# Side-chain replacements in a nanobody against an OB-fold protein

The target was the Zn-ribbon domain-containing OB-fold protein of Actinomadura madurae.

Target sequence: MSGRARLSSYVINHVPAPGYAGDVPYVIAIVQLDEGPRMITNLVDVPPDPRALPLDLPLELVIEPRGDQALPLFRPVPEARP

Starting nanobody, numbered sequentially along the chain: EVQLVESGGGLVQAGDSLRLSCTASGRTLSDGLWAWFRQAPGKEREFVSVIYVIYGLFDYADSVRGRFSISADSAKNTVYLQMNSLKPEDTAVYYCAVSENPRSINPDNLDNWDHWGQGTQVTVSS

Backbone model:
Amino acid sequence: MSGRARLSSYVINHVPAPGYAGDVPYVIAIVQLDEGPRMITNLVDVPPDPRALPLDLPLELVIEPRGDQALPLFRPVPEARP
Amino acid sequence: EVQLVESGGGLVQAGDSLRLSCTASGRTLSDGLWAWFRQAPGKEREFVSVIYVIYGLFDYADSVRGRFSISADSAKNTVYLQMNSLKPEDTAVYYCAVSENPRSINPDNLDNWDHWGQGTQVTVSS
């Protein structure tokens, strides 16, 4: 709803999953939406580096088109980027 | 055919520790998405912890963060919940759940979980 979340947990994945064609490394995260629920998703527009990924990092929603669907991803809000 | 069996519950004093186990049978689910939930009398079943075993990704509800720890033993098809510094508020039936084909999911949503255990009672007296 608000499109805002906080980083709750993450891993930096260096190994592509079978059938995964995307770039590595990438960040798999659990984010906590401002509304309360958690979501397992990917982070984008952030270096895959622990120094860029502190607990409670403020995040904003990015809708990625995937065919006729929209994939919800998250990125650091501009103020939280180094 | 998949069955989840929780164990390790009991009656303890505030400040004590317990370790819960959840073992799957019927087929191997050790690389899946596992969770612990709990339900106190008169309350809804609530999220406690989640682990996505293949990625080593895990998280906790705020009420247990720093006190509870989730881990997995893939060879035994088993997930654990180590519960330290227990409080009377932790009294509940604890349920294990697993999702076989996780996509981007909301772990808090009870409908996202394919299999549930029968639960194990944890009672923390003051």

All structures and binding outcomes were computed, and none was measured.

## The strand around target R38

The first mutant carried the binder replacements G56I and D108E. G56, in CDR2, had grazed target V11, while D108, in CDR3, had formed a salt bridge and a hydrogen bond with target R38. With these changes, the starting design was predicted to remain by far the better binder. The mutant could not be placed reliably, so contacts offered no explanation.

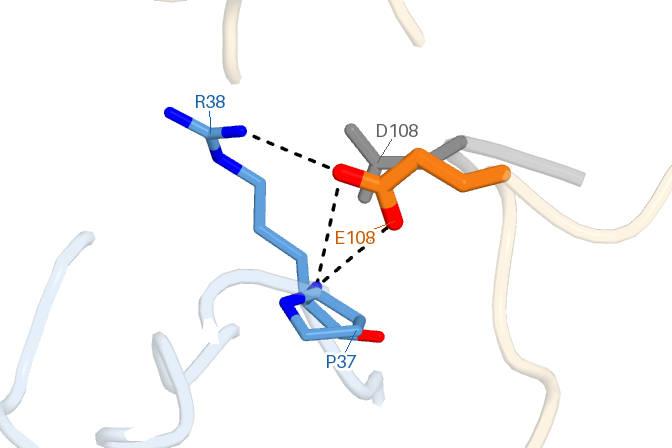
D108E is shown near target P37 and R38, with the old side chain gray, the new one orange and target residues blue. Here and below, any dashes link polar atoms that lie close in one sampled model; the text follows the consensus of the predictions, so the two can differ.

Next came I105V, P107F and D108W in CDR3. I105 had hydrogen-bonded backbone to backbone with target I40, P107 had rested on target R38 and I40, and D108 had paired with target R38. Once these were adopted, predicted binding was tighter, and the mutant became the running best. V105 kept the backbone bond. F107 covered target I30 and R38 through I40, adding a backbone bond to R38, and W108 lay against target P37 and R38. Together, the aromatic residues probably outweighed the lost salt bridge.

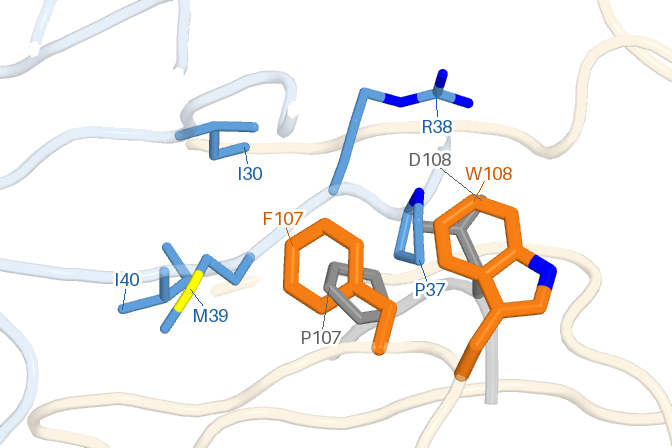
P107F and D108W are shown with target I30 and P37 through I40.

L33I and F107I followed. Binder L33, in CDR1, had contacted target I40, and F107 had spanned target I30 and R38 through I40. Should these be adopted, the models indicated, the target would be held far more weakly. I33 still met target I40, but I107 missed target I30 and M39, and W108 left target R38. The smaller, branched side chain probably underfilled the patch.

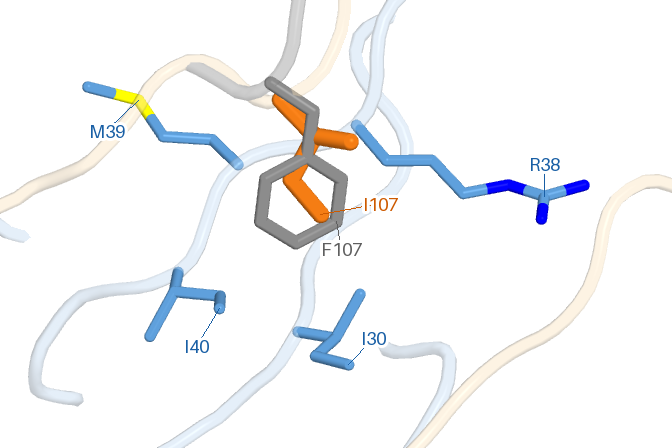
F107I is shown with target I30, R38, M39 and I40.

## Target N13, I28 and I40

Y55R and F58L altered CDR2. Y55 had contacted target V11, N13 and I28, hydrogen-bonding to N13, whereas F58 had only brushed target I30. The mutant was predicted to roughly match the running best and was not retained. R55 preserved the hydrogen bond and the target I28 contact, and L58 stayed peripheral, suggesting that neither ring was essential.

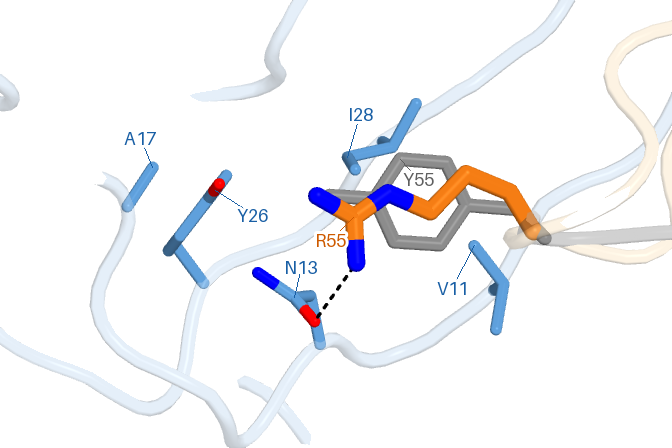
Y55R is shown with target V11, N13, A17, Y26 and I28.

Another mutant combined Y55V, at the same site, with S104G in CDR3, where serine had touched target P72 and hydrogen-bonded to its backbone. The modelled binder now bound more tightly and became the running best. V55 kept the target I28 contact without the bond to N13, while the G104 backbone hydrogen-bonded to target I40 and T41. Glycine may have let the loop approach this strand more closely, although its effect was not isolated.

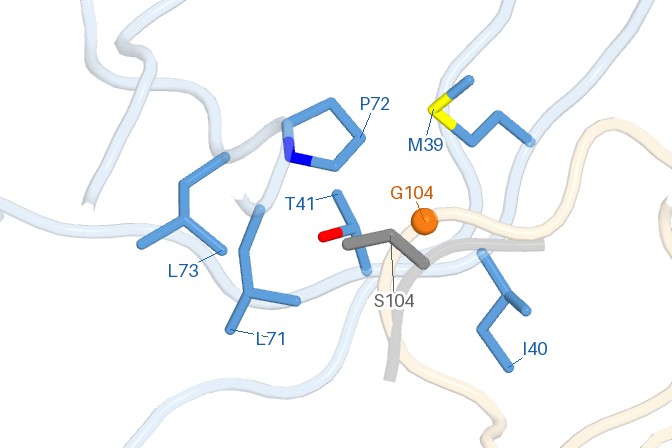
S104G is shown with target M39 through T41 and L71 through L73.

V105K and F107M replaced the valine bonded to the target I40 backbone and the ring spanning target I30 and R38 through I40. The target was predicted to be held far more weakly. M107 reproduced the ring's contacts, but K105 lost the backbone bond and G104 lost its bond to target T41. This pointed tentatively to the lysine, whose charge would suit poorly a nonpolar site near target R38.

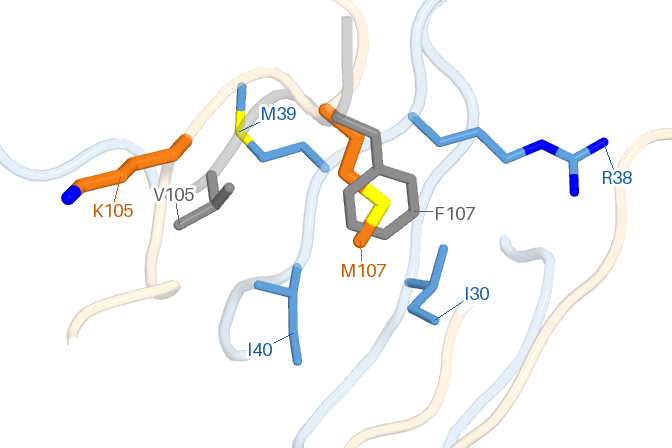
V105K and F107M are shown with target I30, R38, M39 and I40.

## The surface from target I30 to R38

L57F, D59S and G104D were tested together. In CDR2, L57 had nestled among target S9, Y10, V11, I28 and I30, and D59 had touched target I30 and formed a salt bridge with R38. G104 had bonded to target I40 and T41. The running best was predicted to remain much the better binder. The mutant bound in a different orientation, with F57 on target I28 and I40, S59 lacking stable contact and D104 only grazing target R38. Disturbing several anchors at once probably caused the shift.

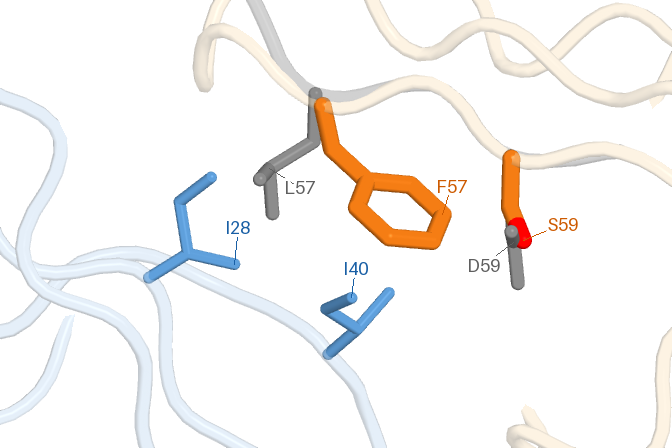
L57F and D59S are shown with target I28 and I40, with the old binder superposed on the new pose.

W108L alone removed the indole lying on target P37 and R38. With leucine in place, predicted binding was looser. L108 reached only target P37, suggesting that the broad ring's contact with the arginine was valuable.

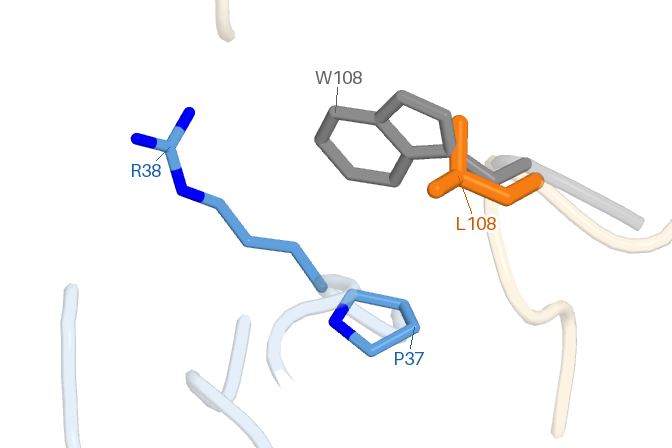
W108L is shown with target P37 and R38.

## The CDR3 contacts and neighboring sites

R103F, V105I and F107Y all fell in CDR3. R103 had touched target N42 and hydrogen-bonded to the target G19 backbone, close to the like-charged target R66. V105 and F107 had made backbone bonds to target I40 and R38, respectively. The computed hold on the target became far weaker. F103 contacted target Y20, I28 and N42, but the backbone bonds at 105 and 107 vanished. Because isoleucine had supported the bond at 105 in the starting design, the combination probably displaced the loop.

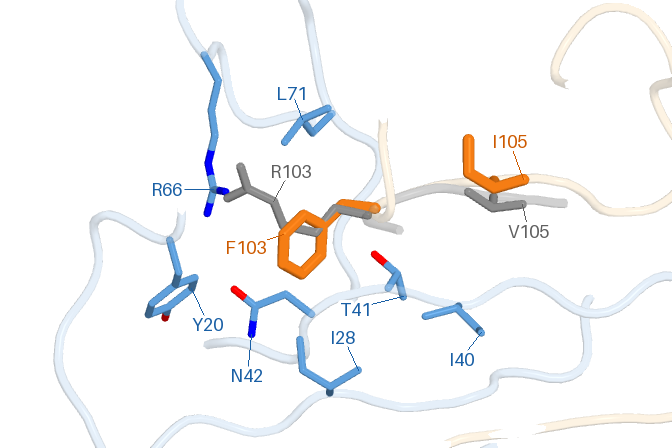
R103F and V105I are shown with target Y20, I28, I40 through N42, R66 and L71.

L57S, V105L and F107Y altered the leucine seated between target V11 and I30 and the same backbone-bonded CDR3 residues. The running best was predicted to bind far better than this mutant. No dependable pose emerged, so lost nonpolar packing at 57 was only a possible cause.

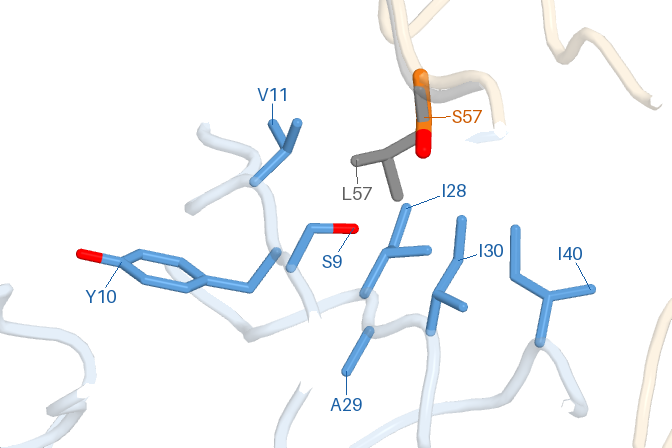
L57S is shown with target S9 through V11, I28 through I30 and I40, with the mutant superposed on the earlier pose.

L33Y and F107Y placed tyrosines where binder L33 had touched target I40 and F107 had reached target I30. With both adopted, modelled binding was looser. Y33 retained its contact, whereas Y107 lost target I30 and the backbone bond to R38, as it had alongside R103F and V105I. The added hydroxyl may have fitted this nonpolar patch poorly.

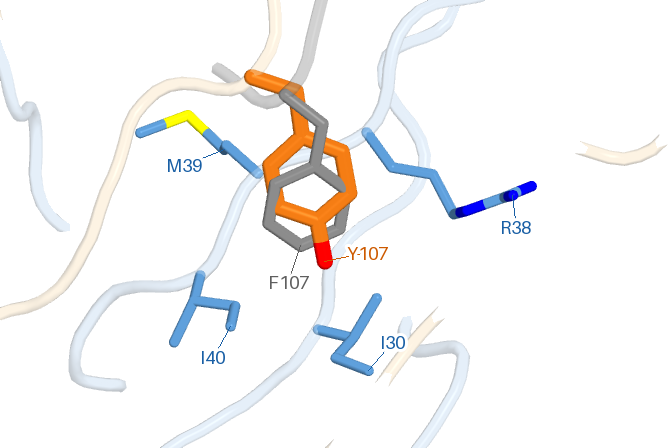
F107Y is shown with target I30, R38, M39 and I40.

R103M alone removed the arginine that had contacted target G19 and N42 near target R66. The target was predicted to be held more tightly, and this mutant became the running best. M103 settled against target I28, I40, T41, N42 and L71. A flexible nonpolar chain probably filled this pocket while relieving charge repulsion, outweighing the lost hydrogen bonds to target G19 and, from G104, to target T41.

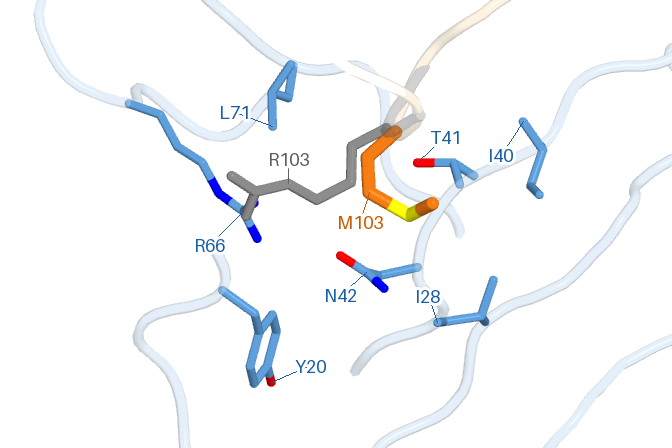
R103M is shown with target Y20, I28, I40 through N42, R66 and L71.

D59V and F107Y changed residues that had each contacted target I30 and R38, D59 through a salt bridge to the latter. The running best was predicted to remain far superior. No reliable complex was obtained, leaving the lost charge pairing and the added hydroxyl as unconfirmed explanations.

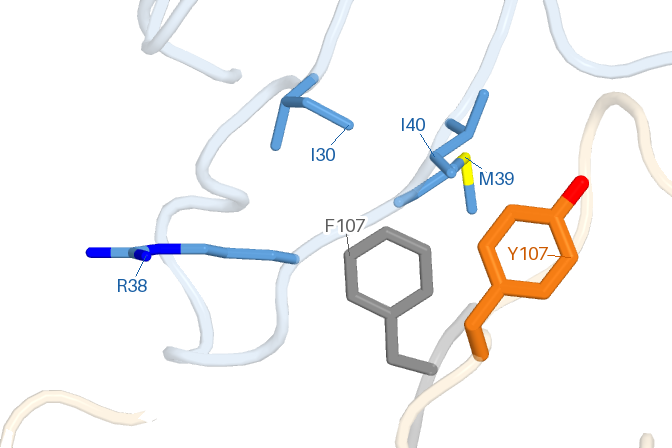
F107Y is shown beside target I30 and R38 through I40.

## The pocket near target L71

M103Q, V105M and W108Y replaced the methionine in the pocket, the valine bonded to target I40 and the tryptophan on target P37 and R38. Predicted binding was much looser. M105 kept the backbone bond, but Q103 only skimmed the pocket and Y108 missed target R38. The polar amide and smaller ring probably both reduced packing.

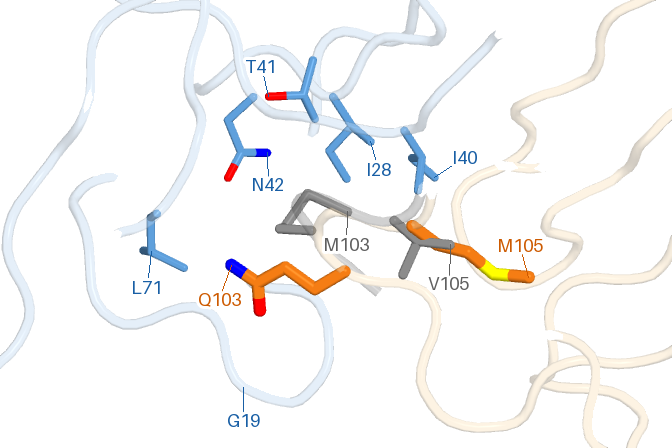
M103Q and V105M are shown with target G19, I28, I40 through N42 and L71.

Y52R, F58Y and M103F followed. Y52, in CDR2, had contacted target I28 and I40, F58 had brushed target I30, and M103 had filled the pocket. The target was expected to be held more weakly. R52 lost target I28, Y58 remained peripheral, and F103 lay against target G19 and N42. The rigid ring apparently could not fit where methionine had.

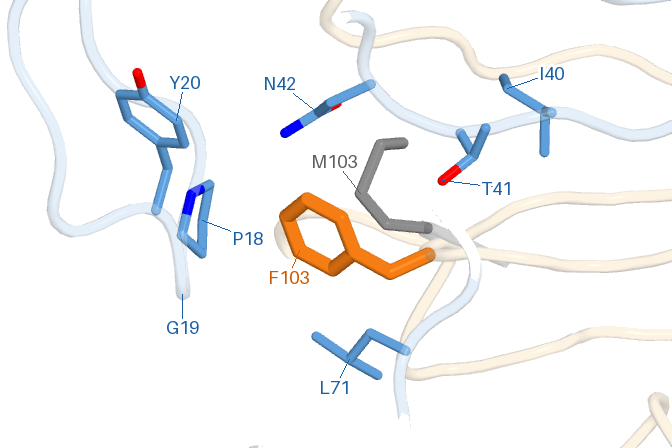
M103F is shown with target P18 through Y20, I40 through N42 and L71.

M103P and W108E again altered the pocket residue and the ring on target P37 and R38. The running best was predicted to remain the better binder. P103 made only glancing contacts, probably for lack of reach. E108 touched target P37 but formed no salt bridge with R38 despite its opposite charge.

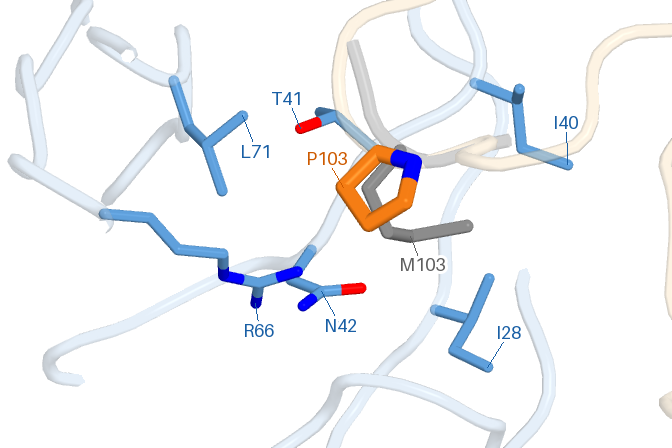
M103P is shown with target I28, I40 through N42, R66 and L71.

## The complete interface

The overall best design carried Y55V, R103M, S104G, I105V, P107F and D108W. Its interface was modelled confidently, and it was predicted to bind far better than the starting nanobody.

Final sequence: EVQLVESGGGLVQAGDSLRLSCTASGRTLSDGLWAWFRQAPGKEREFVSVIYVIVGLFDYADSVRGRFSISADSAKNTVYLQMNSLKPEDTAVYYCAVSENPMGVNFWNLDNWDHWGQGTQVTVSS

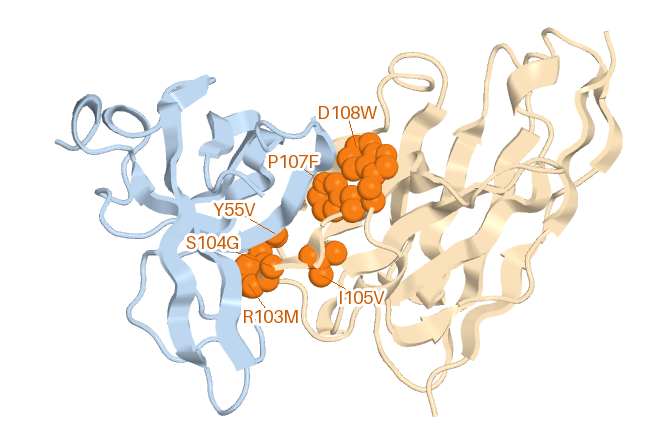
The final complex is shown with the target pale blue, the binder pale orange and the changed side chains as orange spheres.

## What the target wanted from a binder

The predictions favored nonpolar packing around target I28, I30 and I40, together with backbone pairing along target R38 through I40. In binder CDR3, they favored flexible methionine at 103, glycine and valine at 104 and 105, phenylalanine at 107 and tryptophan at 108. In CDR2, Y52, V55 and L57 covered the adjoining surface, and D59 joined framework D62 in pairing with target R38. Positions 55 and 58 appeared tolerant.

The predictions disfavored charged, polar or rigid residues at 103, lysine at 105, tyrosine or isoleucine at 107, smaller side chains at 108, and loss of L57 or D59. Only R103M and W108L were tested singly, so the other preferences rested on combined replacements.